# Fitting a minibinder to a DUF3783 protein

How does a small protein grip a surface where greasy side chains sit among charged and polar ones? Covering the greasy patches can pay off, but any polar group pulled away from water needs a new partner. That is the problem posed by this site on a DUF3783 domain-containing protein from Bacillota.

Target sequence: MNAKLIIYRKEKIQNYESLKQLCLLMNIEIILLNEQMTQNKVKDILNKKIKKTKKNNLEAAVVVFSNVASLQMDQILSKLKNNSTLCLKAVVTATNYNWTFEKLVLHLLEEYQKNK

Starting minibinder, 94 residues: MKSLAEIVADFDENLKDGKPFGEALREFAENLAKLPGDKEELAEEAGEAFAEIYQKNRKRLGGSDAWFMSKETLREMGKRAFREAAEKREKERQ

This is the structural model for those sequences.
């Protein structure tokens, strides 16, 4: 199983170029999403079955880890640590694998607001 | 041999003392993998303990309020770290 990183709004990630190089070295595939892809299911994004969907501009950068080892994840998180804008992070789970990416992000935003 | 409670307390102390996050997580998971008992139960406990302690230390670990991970994600990270440590330990004993 290939390790993958789903990234939404890479332009909001200050260390994106460094993150990109790290993923390349670790053989982690980056899948970039734009605002016309947010209603695809996570499972379909991971399988590269992405369809153009209704434009919806979500207000946060998002990084989703799929099949990434704990040490690799720690290194990637280190690159994201000092990001100046909100960067939501998630791991693919059996629960969220079947959600749309939009639903995952709204769920993360809701939990973020409750834990401020 | 450390108990579960001692392993959890050590992890919390390591984060409070500024130990690098990856190192602290690895030690936590390795120590849990040495405990006797059902591996699935230990994995669940690792996930819950990790999520609780991470959120308690969130601002130190994240560097800013802009950085956030859900409790579900944190549980999965803890479970995964434990399972990786347990698998590694099993291979080393063969």
């Amino acid at each position: 199983m290939n390790a993958k990183l789903i990234i939404y709004r890479k332009e909001k990630i200050q260390n994106y170029e460094s993150l990109k190089q790290l993923c390349l070295l670790m053989n982690i595939e980056i899948i970039l999403l734009n605002e016309q892809m947010t209603q695809n299911k996570v499972k379909d994004i991971l399988n590269k079955k992405i369809k153009k969907t209704k434009k919806n501009n979500l207000e946060a950068a998002v990084v989703v880890f799929s099949n990434v080892a704990s040490l690799q994840m720690d290194q990637i998180l280190s690159k994201l640590k000092n990001n100046s804008t909100l960067c939501l992070k998630a791991v693919v789970t059996a629960t969220n694998y079947n959600w749309t990416f939009e639903k995952l992000v709204l769920h993360l935003l809701e939990e973020y607001q409750k834990n401020k | 041999m450390k108990s579960l409670a001692e392993i959890v307390a050590d992890f919390d102390e390591n984060l409070k003392d500024g130990k690098p996050f990856g190192e602290a997580l690895r030690e936590f998971a390795e120590n849990l993998a040495k405990l006797p008992g059902d591996k699935e139960e230990l994995a669940e406990e690792a996930g819950e303990a990790f999520a609780e302690i991470y959120q308690k230390n969130r601002k130190r670990l994240g560097g800013s309020d802009a950085w956030f991970m859900s409790k579900e994600t944190l549980r999965e990270m803890g479970k995964r770290a434990f399972r990786e440590a347990a698998e590694k330990r099993e291979k080393e004993r063969q």

Every structure and outcome here is a computational prediction, and none has been measured. Each design mutates the best design so far and is compared with it. Mutated residues always belong to the binder.

## Phe68Leu and Met77Leu

Leucine replaces Phe68 on the binder's strand and Met77 on its fourth helix. The starting design has no reliable placement on the target, so neither has known contacts. Does predicted binding rise?

No, it falls. The placement remains uncertain, leaving no contacts to explain the loss.

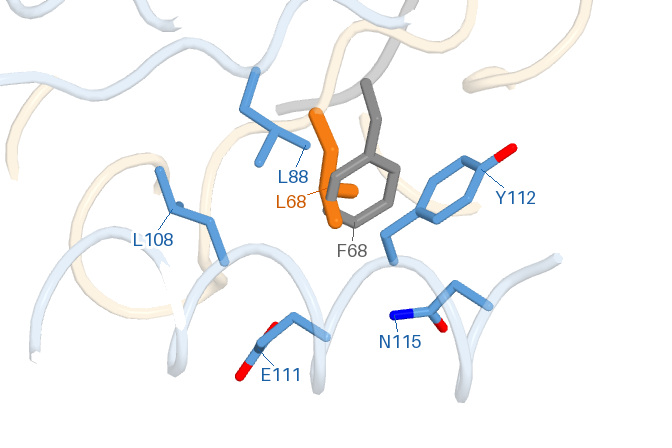
Phe68Leu with target Leu88, Glu111 and Tyr112; in the close-ups, old side chains are gray, new ones orange and target residues blue. Dashes in these pictures mark polar contacts in a single prediction; only those that persist from model to model count as bonds in the text.

## Arg26Pro

Arg26, in the second helix, likewise has no assignable partner. Does proline leave predicted binding better or worse?

Neither; it looks about equal. Proline tends to disrupt helices, but with the binder still unplaced, no cost shows.

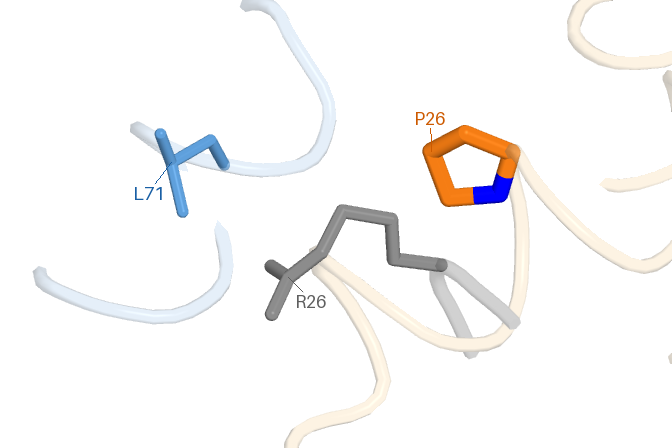
Arg26Pro with target Leu71.

## Ser70Gln and Thr73Gln

Ser70 lies in a loop and Thr73 in the fourth helix, both without dependable contacts. What is the predicted outcome of making both glutamine?

No meaningful shift. The longer polar side chains still yield no convincing complex.

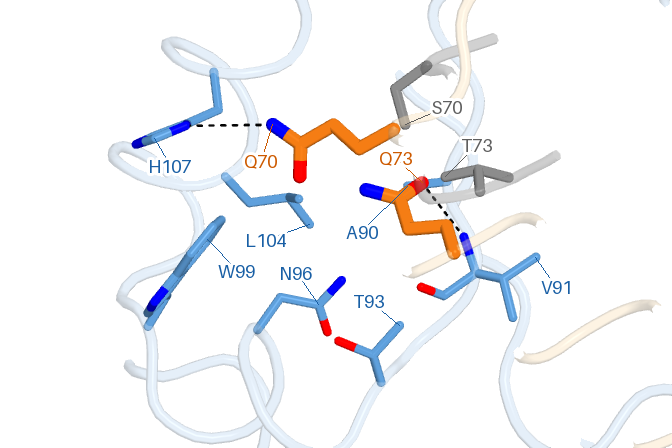
Ser70Gln and Thr73Gln with target Ala90, Val91 and Thr93.

## Met69Arg

This mutation puts a positive charge on the strand in place of Met69, whose partners are so far unknown. Is it an upgrade?

No, a predicted downgrade. The position may prefer a nonpolar side chain, though there is no trustworthy structure to confirm that.

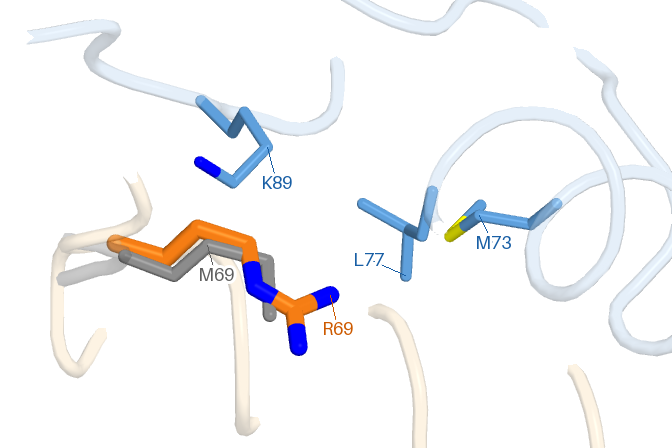
Met69Arg with target Met73, Leu77 and Lys89.

## Thr73Ser

Thr73, still without an established contact, loses a methyl group and keeps its hydroxyl. Does predicted binding rise?

Yes, dramatically, and this becomes the best design so far. The binder now has a well-defined placement, with Ser73 nestled against target Ala90 and Val91 and hydrogen-bonded to the Val91 backbone. The likely reason is tight space: serine can bring a hydroxyl up to the target's strand where threonine or glutamine may be too bulky.

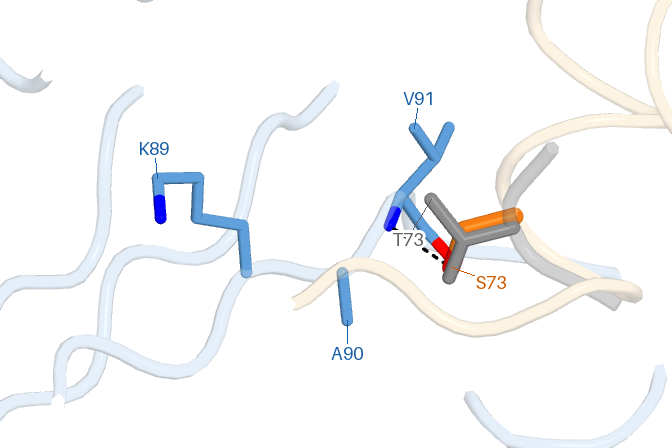
Thr73Ser with target Lys89, Ala90 and Val91.

## Gly62Tyr and Met69Tyr

In the Ser73 design, the loop residue Gly62 grazes target Lys81 and Asn82, while Met69 rests against target Leu77 and Lys89. Do two tyrosines make predicted binding better or worse?

Much worse. The binder loses its defined placement. Either ring could crowd the interface, and losing glycine may strain the loop, but the effects cannot be separated.

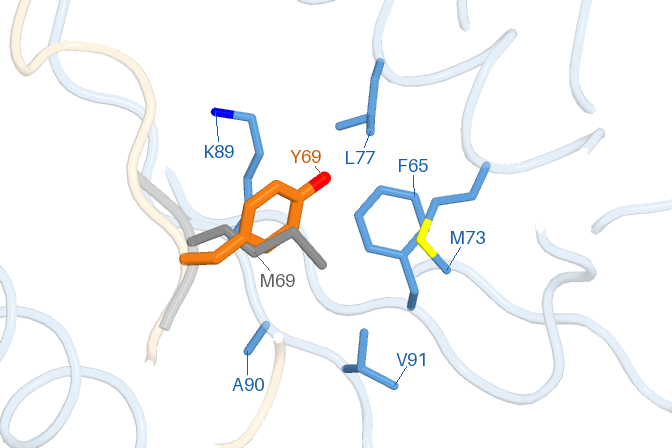
Met69Tyr with target Met73, Leu77 and Lys89.

## Ala66Ser and Met77Lys

Ala66, just before the strand, touches target Thr85 and makes a backbone-to-backbone hydrogen bond with target Cys87. Met77 lies against the target's Met73 and Leu77. What is the predicted outcome of serine and lysine here?

A reduction. Ser66 keeps the Cys87 bond and adds one to the backbone of target Asn83. Lys77 bonds with target Ser70 and forms a salt bridge with target Asp74, but leaves Leu77. Binder Arg80 also stops packing against target Val68, and binder Glu84 loses a bond to target Ser70. The new polar contacts probably fail to repay these losses.

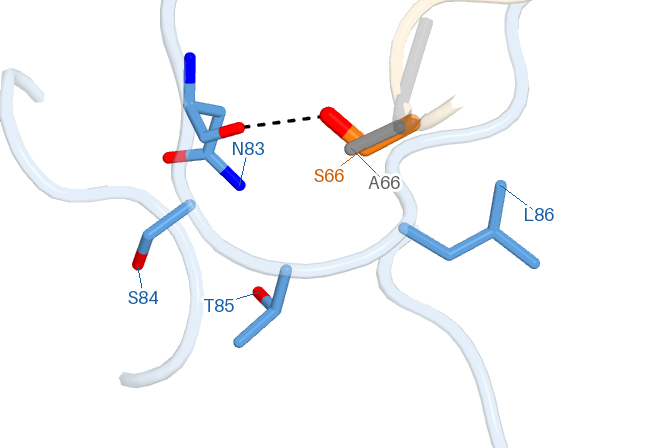
Ala66Ser with target Asn83, Ser84, Thr85 and Leu86.

## Arg26His and Gly63Leu

Arg26 makes no consistent contact with the target, and Gly63, in a loop, only brushes target Lys81 and Asn82. Are histidine and leucine an upgrade?

Yes, a predicted upgrade, and both are carried forward. His26 stays off the interface and Leu63 touches Lys81 lightly, while the backbone of binder Leu61 gains a hydrogen bond to that lysine. The loop may sit more favorably, though neither mutation can be credited alone.

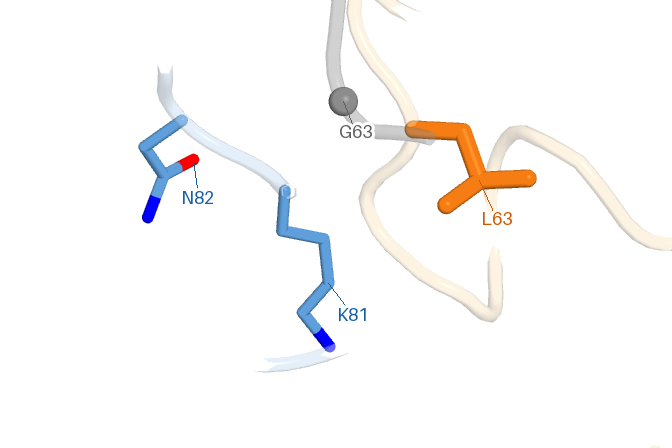
Gly63Leu with target Lys81 and Asn82.

## Glu23Gln and Glu76Ala

Glu23, in the second helix, has no lasting target contact. Glu76, in the fourth, leans on target Val91 and Thr93. Does predicted binding rise when both acids become neutral?

Yes, it rises, giving a new best design so far. Gln23 has no steady partner either, and Ala76 keeps only the Val91 contact. Added contacts do not explain the gain. Removing a charge beside a nonpolar valine may help, as may alanine's liking for helices, but Gln23 could contribute too.

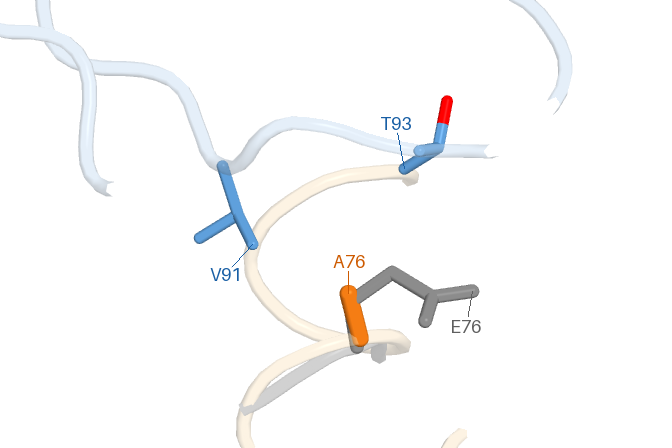
Glu76Ala with target Val91 and Thr93.

## Phe68Trp and Arg80Asn

Phe68 pairs its backbone with target Cys87 and Lys89 and sets its ring against target Leu88, Glu111 and Tyr112. Arg80, on the fourth helix, lies along target Asn67, Val68 and Ala69, hydrogen-bonding to Asn67 and the Val68 backbone. Do tryptophan and asparagine leave predicted binding better or worse?

Far worse. Trp68 keeps the old contacts and reaches target Asn115, but Asn80 holds nothing, presumably being too short to reach the target's loop. Binder Met77 also slips off target Asp74.

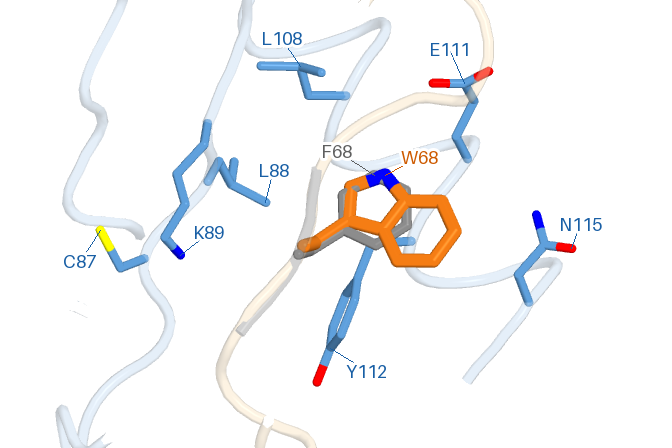
Phe68Trp with target Leu88, Glu111, Tyr112 and Asn115.

## Phe68Trp and Met69Phe

Both rings go on the strand, where Phe68 pairs with the target's backbone and Met69 covers target Leu77 and Lys89. What is the predicted outcome?

A large reduction. Trp68 newly reaches target Leu108, Phe69 adds target Phe65 and Met73, and the backbone of binder residues 21 to 23 bonds to target Asp74. Yet positions 66 and 68 lose their backbone pairing with the target. The extra bulk seems to pry the strands apart.

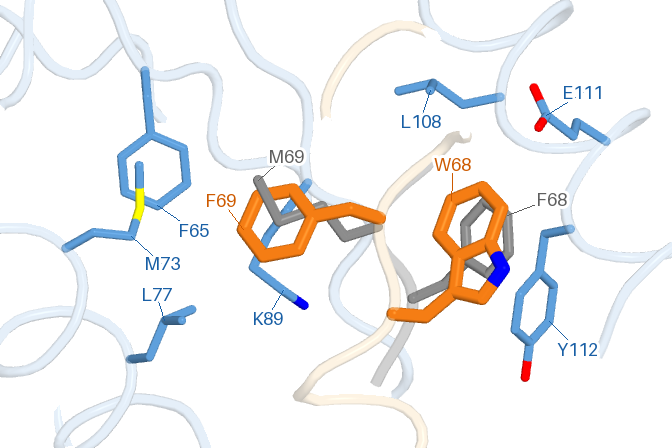
Phe68Trp and Met69Phe with target Phe65, Met73, Leu77, Leu108 and Tyr112.

## Ala66Glu and Phe68Trp

Ala66 and Phe68 both hydrogen-bond to target Cys87, backbone to backbone. Are glutamate and tryptophan an upgrade?

No, a steep predicted downgrade. Glu66 keeps its bond and packs against target Thr85 and Leu86, while Trp68 loses its bond to Cys87 but retains the one to Lys89. Larger side chains may distort the pairing, and the acid gains no charged partner.

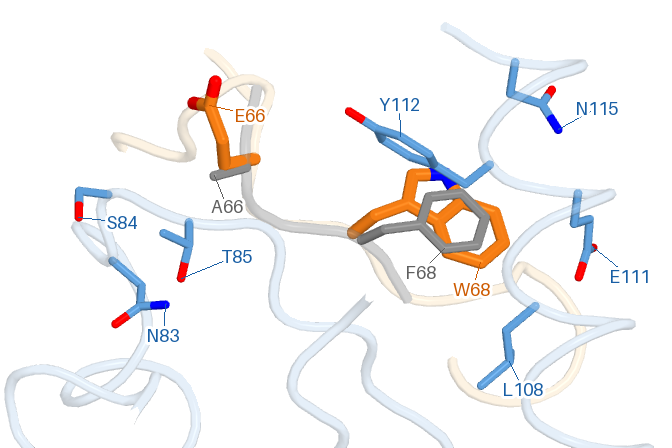
Ala66Glu and Phe68Trp with target Thr85, Glu111 and Tyr112.

## Glu72Leu

Glu72, early in the fourth helix, sits against target Thr93 and hydrogen-bonds to it. Does predicted binding rise with leucine?

No, it falls sharply. Leu72 hardly reaches Thr93 and its side chain cannot hydrogen-bond, which suggests that this spot needs a polar partner.

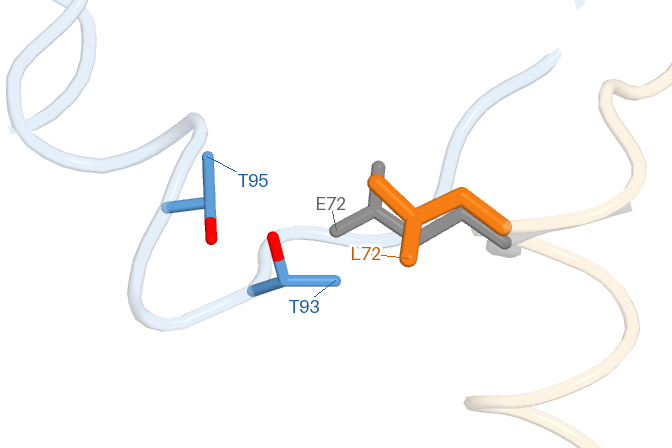
Glu72Leu with target Thr93 and Thr95.

## Phe68Trp

Here tryptophan alone replaces the ring that rests on target Leu88, Glu111 and Tyr112. Is predicted binding better or worse?

Worse. Trp68 preserves the backbone pairing, touches target Asn115 and adds a hydrogen bond to Glu111, so the contacts do not explain the loss. The bigger ring may simply fit less comfortably. The earlier tryptophan pairs fare worse still, suggesting that Arg80Asn, Met69Phe and Ala66Glu each add a cost.

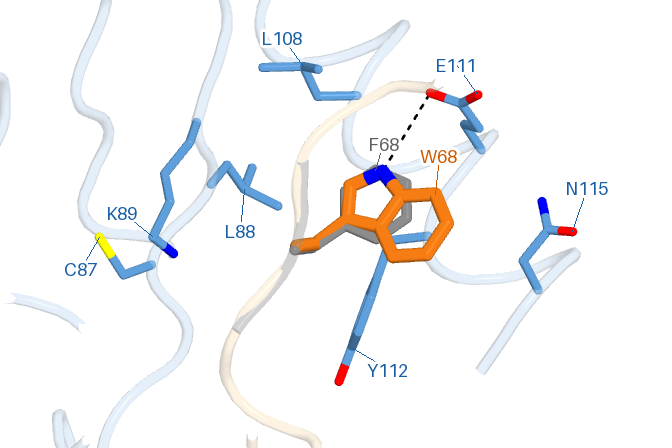
Phe68Trp with target Cys87, Leu88, Lys89, Glu111 and Asn115.

## Phe21Ile and Met69Phe

Phe21, in the second helix, presses on target Asp74, and Met69 on target Leu77 and Lys89. What is the predicted outcome of isoleucine and phenylalanine, respectively?

A large reduction. Ile21 only skims Asp74. Phe69 adds target Phe65, but binder Ala66 loses its bond to target Cys87, and binder Leu61 its bond to target Lys81. Both bonds also vanish in the earlier Phe69 design, hinting that a rigid ring here displaces the neighboring loop.

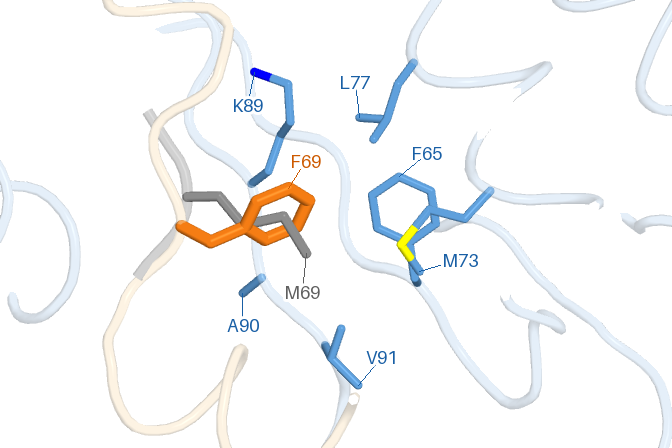
Met69Phe with target Phe65, Leu77 and Lys89.

## Phe68Val

Valine, a small residue that suits strands, replaces the ring spanning target Leu88, Glu111 and Tyr112. Is it an upgrade?

No, a major predicted downgrade. Val68 keeps the backbone pairing but no longer reaches Glu111. The backbones of binder Asp65 and Lys71 lose their bonds to target Tyr112 and Glu111, respectively. Valine is probably too small to support this contact with the target's helix.

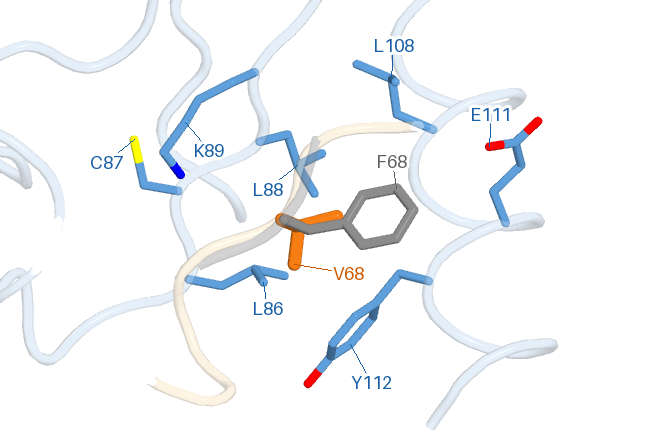
Phe68Val with target Leu88, Glu111 and Tyr112.

## What this target wants

The best design overall carries Glu23Gln, Arg26His, Gly63Leu, Thr73Ser and Glu76Ala. It has a confidently modelled interface and is predicted to bind far better than the start.

Final sequence: MKSLAEIVADFDENLKDGKPFGQALHEFAENLAKLPGDKEELAEEAGEAFAEIYQKNRKRLGLSDAWFMSKESLRAMGKRAFREAAEKREKERQ

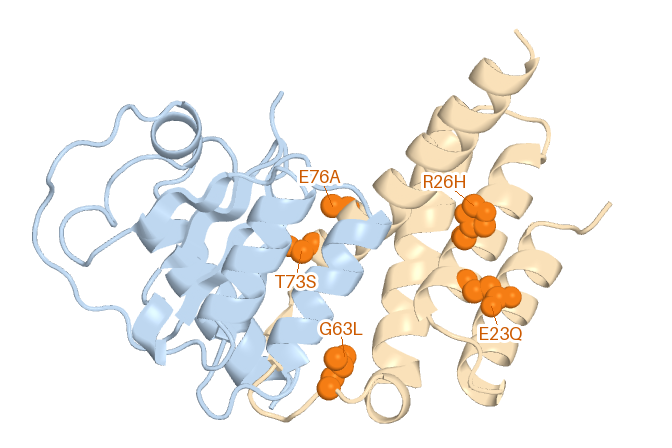
The final complex, with the target pale blue, the binder pale orange and side chains that differ from the start as orange spheres.

The predictions favor a binder that pairs its backbone, through positions 66 and 68, with target Cys87 and Lys89. Phenylalanine suits position 68, where tryptophan seems too large and valine too small. Flexible methionine is preferred at 69, since every design with a ring or charge there fares worse.

Along the fourth helix, they favor a small hydroxyl at 73 for the target's Val91 backbone and a hydrogen-bonding glutamate at 72 for target Thr93. Evidence from paired mutations, which is less direct, supports alanine at 66 and 76, leucine at 63, nonpolar methionine at 77 and a long, hydrogen-bonding arginine at 80.

Above all, the predictions argue against adding bulk or charge around the paired strands, even when doing so creates new contacts.